A tyrosine on one of the target's helices stood out at this site, with residues from both the first helix and the loop of the starting minibinder gathered around it. The target was a nucleotidyltransferase domain-containing protein from Synechococcus, or possibly one domain of it.

Target sequence: MSQDIAYKKSNKITPWAVTEAKIAQVLERLLLDGSSAKIIIFGSAVRGELQFANDLDLMVIEKNISNRYQEIIRLRKLLSDVLIPIDLVVTTEESFSERSLIPGTIEYQAALQGRVLYEAS

Starting binder: DEEEEDEEIEEIMEELRAYAIRNMERKIRLLEKMQSGRDDYDDDIDEAQMADIRKEIIEELDESAAQLQAVEKMLEKAARAKRRDQ

Here is the predicted structure of the unmutated complex.
Amino acid sequence: MSQDIAYKKSNKITPWAVTEAKIAQVLERLLLDGSSAKIIIFGSAVRGELQFANDLDLMVIEKNISNRYQEIIRLRKLLSDVLIPIDLVVTTEESFSERSLIPGTIEYQAALQGRVLYEAS
Amino acid sequence: DEEEEDEEIEEIMEELRAYAIRNMERKIRLLEKMQSGRDDYDDDIDEAQMADIRKEIIEELDESAAQLQAVEKMLEKAARAKRRDQ
């Protein structure tokens, strides 16, 4: 009797856990939006098991950006119904190509250990 | 079971509160980054654009605060109901 209750509580996943299903939802919204040239997840979600990740580190690379702050706001709103904590980085193809070769940059980290979810042909 | 479901709901509400707080913190950090003008990127943004963007972030921050208040009210109602059942 009491043992059954204890077993049931040990494996709960909260609604905002970083899971493959949530990553697929993020990807779906970004692809429908159509602005992304390349999409990379990186950080703890890629290095370890997803259930231990606190945040999804997400890099969205676009062909052109007039204002990075405006684009961050726009994409945060676009992804707002996916209930996971997202640390969003938005950059251009040009900036990514240059900075991904420079150790210590976020682009270098994403290129080195990131998982590419999408890349436009 | 009903007691297990009540514990799950309270746990979900506490996590939602934490999520709302993290969302507010991200928007505050974005606003601070804009005001400092010190990032690694060479963006050329005029002051009128920055004012419009700042206003939009403040509106998003107001929405996040409202979400947090709603969650805190639900948690308060749950706590009050528990005290009545004692």

That tyrosine was Y69. Near it on the target lay the hydrophobic I72 and I73, the basic R68, R76 and K77, and the acidic strand residue D87, while W16 and L83 offered greasy surface in the loops. The 86-residue binder met this site with two helices and the loop between them. All structures and outcomes here were computed from models of the target–binder complex, and none was measured. Each variant was built on the best design so far, called the reference, and compared with it. Mutations always refer to the binder.

The first variant combined E4Y and I53Q. E4, early in helix 1, had rested against target K9, and I53, in helix 2, against target Q70 and I73. The pair underperformed in silico and could not be placed reliably on the target. A polar glutamine may have suited the surface of I73 poorly, though E4Y could also have contributed.

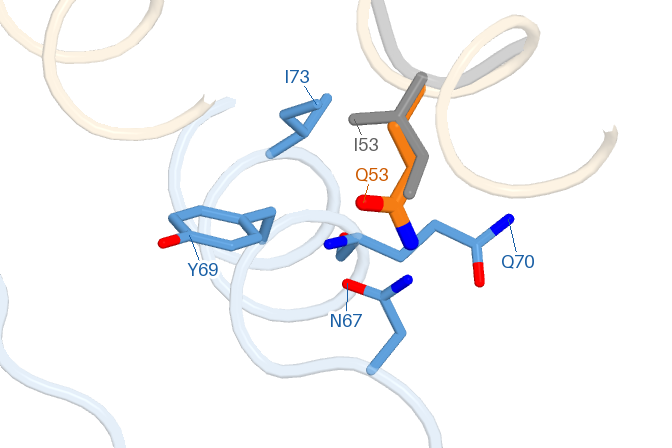
I53Q laid onto the earlier pose near target Y69, Q70 and I73, with the old side chain gray, the new one orange and target residues blue. Here and below, any dashes link polar atoms that lie close in one sampled model; some don't hold up in repeat predictions, and the text doesn't count them.

I53F alone put an aromatic ring where the isoleucine had met target Q70 and I73. Computed binding went down, and the model settled on no clear pose. Hydrophobicity was apparently not enough here, and the ring may have been too bulky.

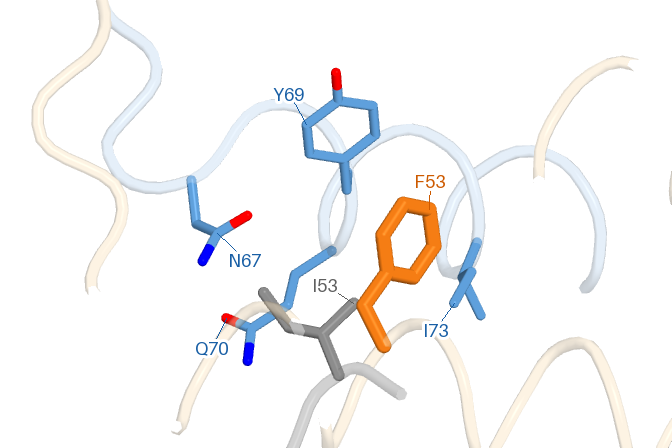
I53F beside target Y69, Q70 and I73.

E15A and Y19M changed helix 1, where E15 had touched target T14 and W16, and Y19 had lain along target L83, I84 and P85. The modelled interaction stayed about as strong. A15 met P15 and W16, hydrogen-bonding to the latter through its backbone, while M19 covered W16, L83 and I84. Binder L16 lost touch with W16. This patch seemed to accept more than one nonpolar arrangement.

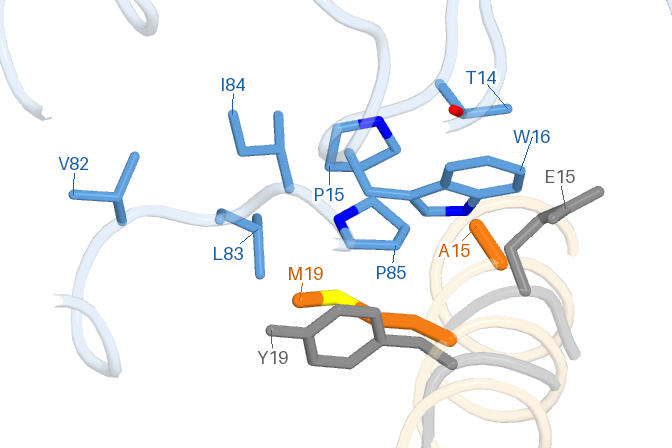
Y19M and E15A near target P15, W16, L83, I84 and P85.

M34T shortened a helix 1 side chain that leaned on target Y69. It was predicted to stabilize the complex greatly, and the variant became the reference. T34 still touched Y69, while binder R26 gained packing against target D87 and binder K27 came up against the like-charged target R76. These contacts did not explain so large a gain.

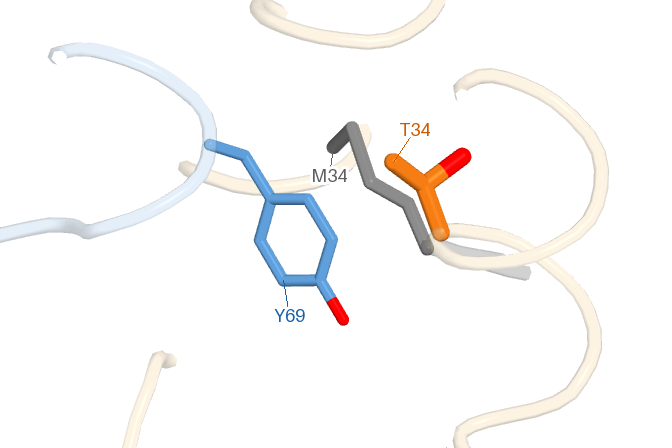
M34T next to target Y69.

Next came K33E with I53L. K33, in helix 1, had only grazed target Y69, and I53 now sat against target Y69 and Q70. Computed binding fell sharply, with no dependable pose. Leucine branches differently from isoleucine and may have fitted badly, but this variant could not separate that from the charge reversal.

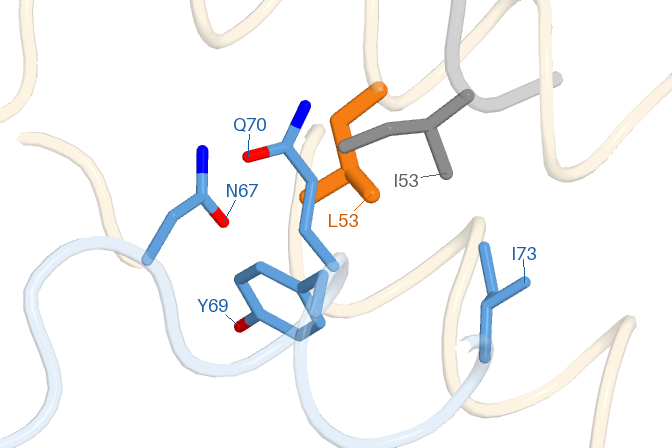
I53L near target Y69, Q70 and I73.

A18H and R26Y were both in helix 1. A18 had made no lasting contact, whereas R26 had formed salt bridges with target D55 and D87, lain against P85 and hydrogen-bonded to the backbone of I86. The variant outperformed the reference in silico and replaced it. H18 packed against target W16 and N54 and hydrogen-bonded to the N54 backbone. Y26 nestled among I72, R76, D87 and L88, with a hydrogen bond to the L88 backbone. Nearby, binder E11 and E15 reached target P15, and E15 paired with target K22, as some contacts with T14 and W16 faded. Both new rings plausibly buried more surface, but neither could be credited alone.

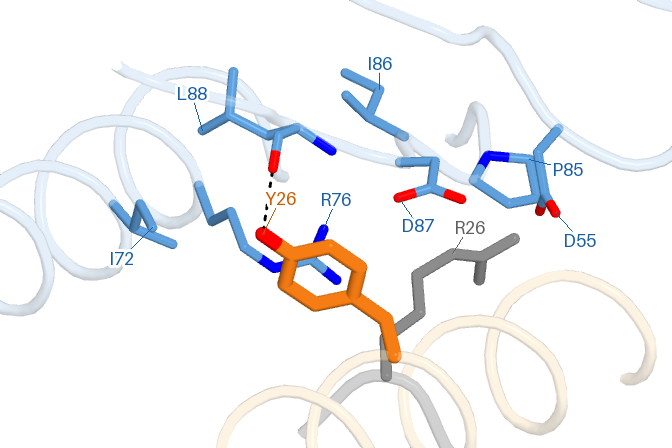
R26Y among target D55, I72, R76, D87 and L88.

Y41F and I57V each trimmed a side chain. Y41, in the loop, had touched target R68 and R99 and hydrogen-bonded to E107, while I57, in helix 2, had just brushed target I73. The modelled interaction became much weaker, and the binder's position was uncertain. Losing the hydroxyl that bonded to E107 was a plausible cause, although I57V was not tested separately.

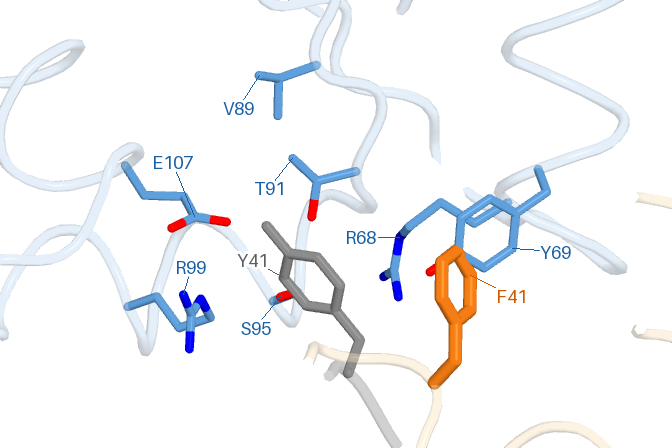
Y41F laid onto the earlier pose near target R68, R99 and E107.

I53L was then tried alone, again replacing the isoleucine against target Y69 and Q70. It was predicted to destabilize the complex severely and gave no trustworthy pose. With glutamine, phenylalanine and leucine all appearing in weaker variants, the position seemed to need isoleucine's particular β-branched shape.

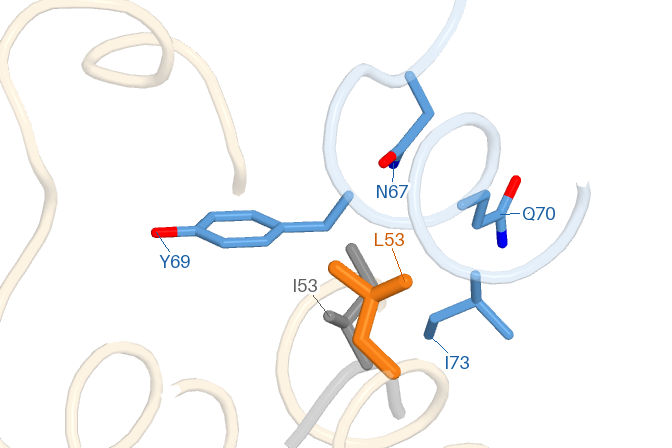
I53L on its own beside target Y69, Q70 and I73.

T34M restored the methionine where threonine touched target Y69, and it came with D52A, at a helix 2 position with no regular target contact. Computed binding held level. M34 lay on Y69 and A52 stayed clear of the target, while binder Q49 gained a hydrogen bond to target N67 and binder I53 reached target I73. Threonine's earlier advantage was not evident in this background.

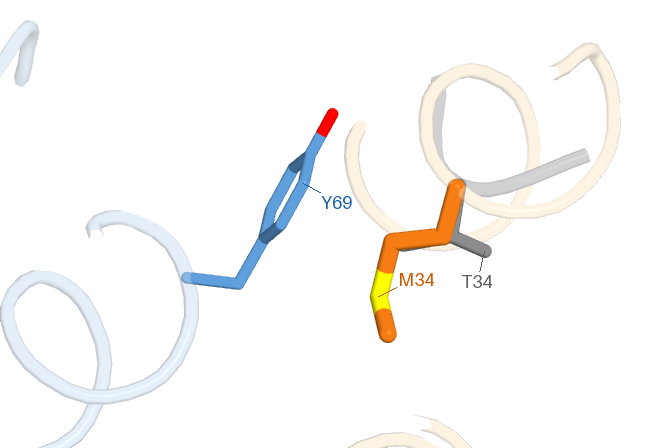
T34M beside target Y69.

L16T and M50K made two hydrophobic residues polar. L16, in helix 1, had rested on target L83, and M50, in helix 2, on target Y69. This variant underperformed by a wide margin in silico. T16 hardly reached L83, K50 kept no steady contact, and binder Y41 lost its packing against target R99 and E107. The lost nonpolar contacts were the likely cause, in unknown proportion.

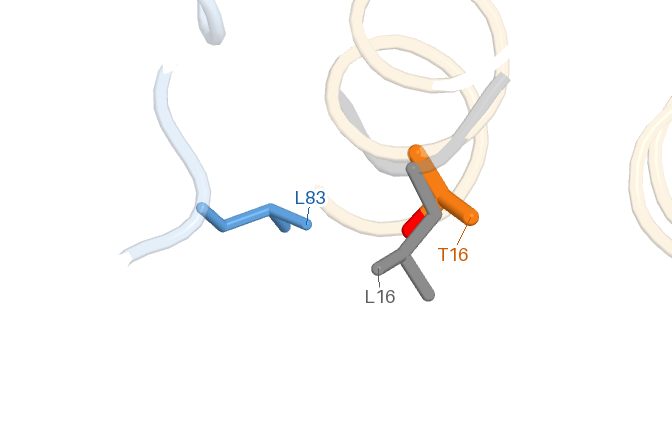
L16T facing target L83.

E14K and L30S followed in helix 1, where E14 had hydrogen-bonded to target Q3 and L30 had packed against target Y69 and I72. The modelled interaction got weaker. K14 found no partner, and S30 hydrogen-bonded to target R76 instead. Binder I12, E15 and L16 also shifted toward target T14 and W16, and the contacts with P15 and K22 were lost. A small polar serine probably could not replace leucine's cover of Y69 and I72, though E14K may have shared the blame.

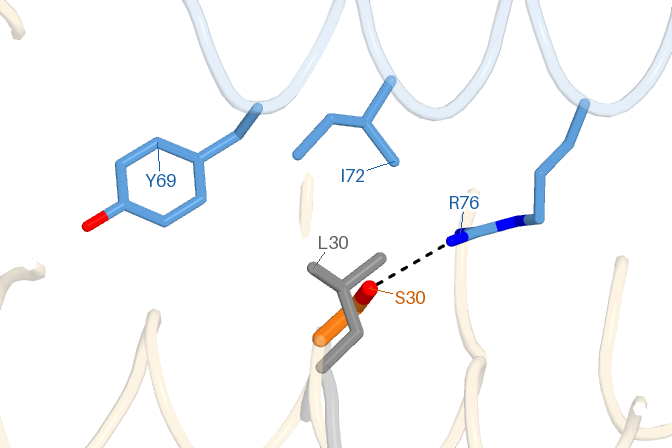
L30S near target Y69, I72 and R76.

Another variant paired L30F with Y41E, replacing the leucine on target Y69 and I72 and the tyrosine that met target R68, R99 and E107. Computed binding dropped steeply, and no convincing pose emerged. Phenylalanine may have crowded the leucine's niche, while glutamate removed a ring and could have repelled E107.

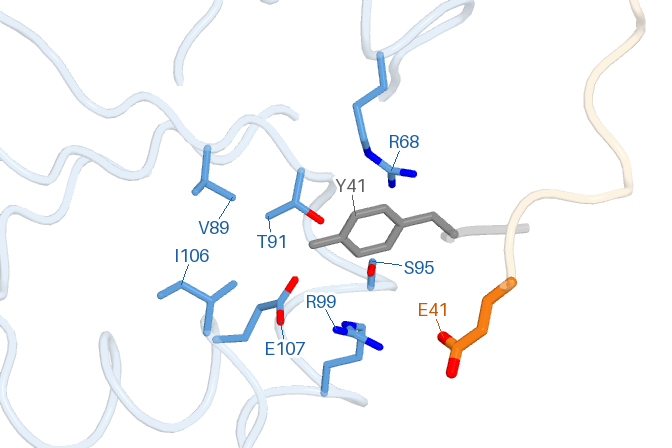
Y41E laid onto the earlier pose near target R68, R99 and E107.

E56T and E60R removed two acids from helix 2. E56 had touched target I73 and formed a salt bridge with K77, whereas E60 had only skimmed both. In silico, the variant matched the reference. T56 kept the I73 contact, R60 sat near the like-charged K77, and binder K33 gained a backbone hydrogen bond to target Y69. The K77 salt bridge appeared dispensable, perhaps because it was exposed to solvent.

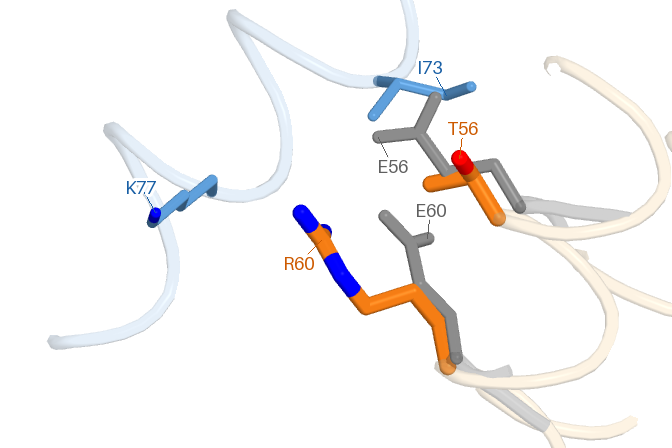
E56T and E60R opposite target I73 and K77.

M50E and E60V also altered helix 2, at the methionine on target Y69 and the glutamate at the fringe of target I73 and K77. A large destabilization of the complex was predicted, with the pose left unresolved. Position 60 had tolerated arginine, and both charged replacements of M50 came in much weaker variants, so suspicion fell mainly on M50E, without proof.

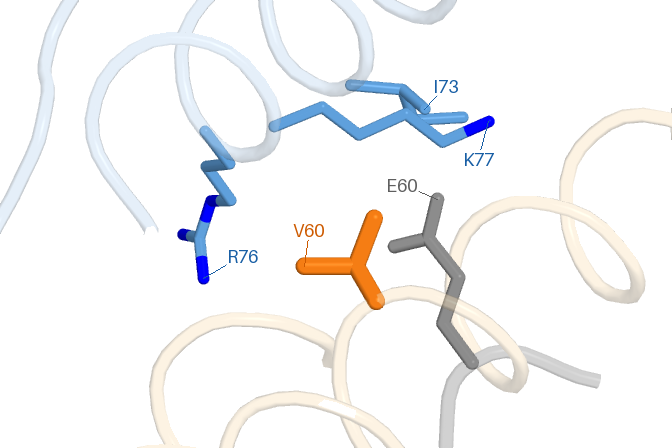
E60V near target I73, R76 and K77.

N23L replaced a helix 1 asparagine that hydrogen-bonded to target R76. Computed binding went down. L23 made only glancing contact with target P85, and the early part of helix 1 again traded target P15 and K22 for T14 and W16. Leucine seemed to give up a polar interaction without finding useful packing in return.

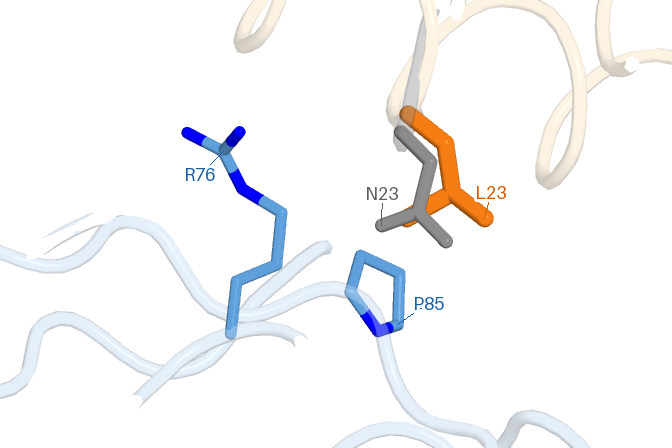
N23L with target R76 and P85.

T34M was also tested alone, at the threonine touching target Y69. The modelled interaction was essentially unchanged. M34 kept that contact and binder I57 gained one with target I73, but binder D43 lost its salt bridge to target R68 and binder I45 left N67 and Y69. Either residue therefore served in this reference, suggesting that the earlier gain from M34T depended on its context.

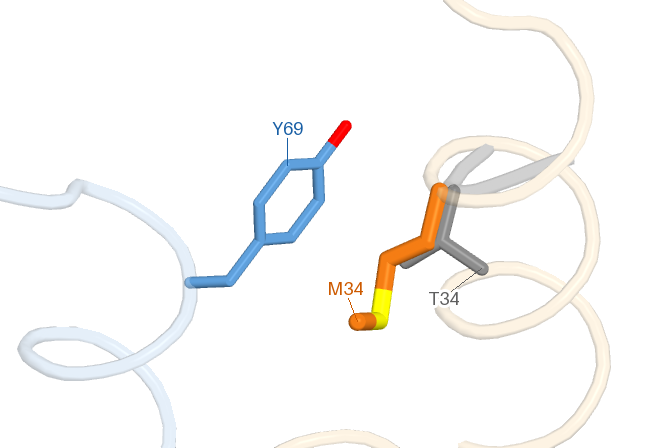
T34M on its own next to target Y69.

H18N was combined with K33E. H18 had engaged target W16 and N54, and K33 had lain against target Y69. The pair underperformed in silico. N18 made no stable contact, although E33 stayed on Y69 and formed a salt bridge with target R68. The binder's contacts with target P15 and K22 gave way once more to T14 and W16. Losing the histidine ring was a reasonable explanation, but K33E had also been in a weaker variant before and could not be cleared.

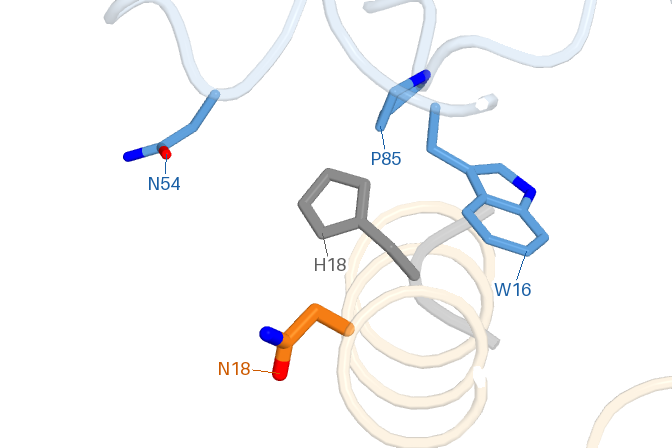
H18N near target W16, N54 and P85.

Y26F and E56L each removed a polar group. Y26 had sat among target I72, R76, D87 and L88, hydrogen-bonded to the L88 backbone, and E56 had touched target I73 and paired with K77. Computed binding barely moved. F26 kept the same neighbours without the hydrogen bond, and L56 stayed on I73 without the salt bridge. At position 26, the ring apparently mattered more than the hydroxyl.

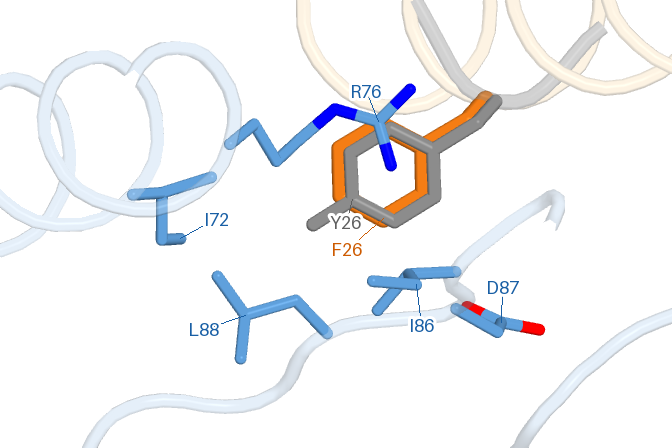
Y26F among target I72, R76, D87 and L88.

E14Q and K27E changed charges on helix 1, where E14 had hydrogen-bonded to target Q3 and K27 had sat at the edge of target R76. The modelled interaction got stronger, and this variant became the reference. Q14 only brushed target P15 and W16, while E27 packed against R76 and formed a salt bridge with it. Binder E60 paired with R76 too, although binder N23 lost its hydrogen bond there and binder D43 its bridge to target R68. Swapping a like charge for an opposite one beside R76 was the likeliest reason, but K27E was not isolated.

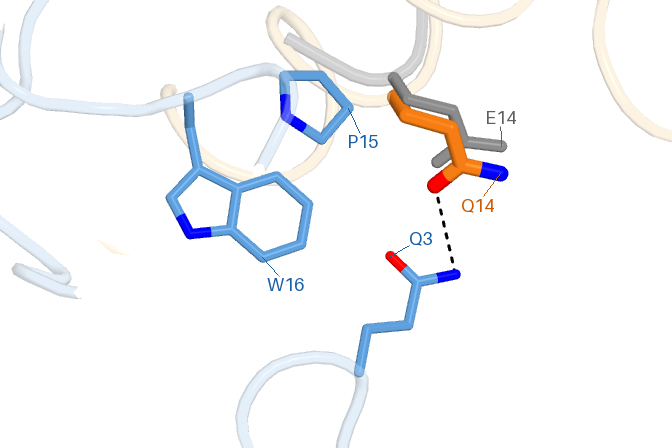
E14Q near target Q3, P15 and W16.

That variant was the best overall, carrying E14Q, A18H, R26Y, K27E and M34T. It far outperformed the starting design in silico, and its interface was modelled with confidence.

Final binder: DEEEEDEEIEEIMQELRHYAIRNMEYEIRLLEKTQSGRDDYDDDIDEAQMADIRKEIIEELDESAAQLQAVEKMLEKAARAKRRDQ

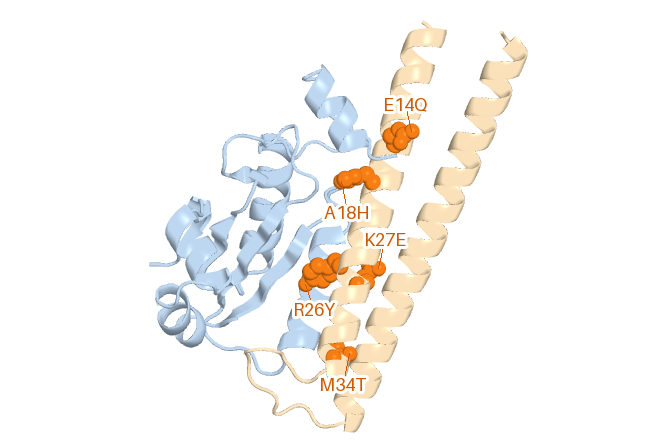
The final complex, with the target pale blue, the binder pale orange and side chains that differ from the start as orange spheres.

The predictions favored a close nonpolar fit around target Y69, Q70 and I72, supplied by binder L30, M50 and I53. Evidence was most direct for I53, where even leucine lowered computed binding, while position 34 eventually accepted either threonine or methionine. They also favored an aromatic ring at binder position 26 against target I72 and L88, histidine at 18 by target W16 and N54, leucine at 16 on target L83, and tyrosine at 41 hydrogen-bonding to target E107. Target R76 appeared to want polar or acidic partners, such as binder N23 or E27. Most of these preferences were inferred from paired mutations.

Binder positions 15, 19, 52, 56 and 60 tolerated at least some change. The changes to avoid, by these predictions, were reshaping I53, putting polar or charged residues at 16, 30 or 50, enlarging L30, removing the H18 ring or the Y41 hydroxyl, and placing leucine at 23.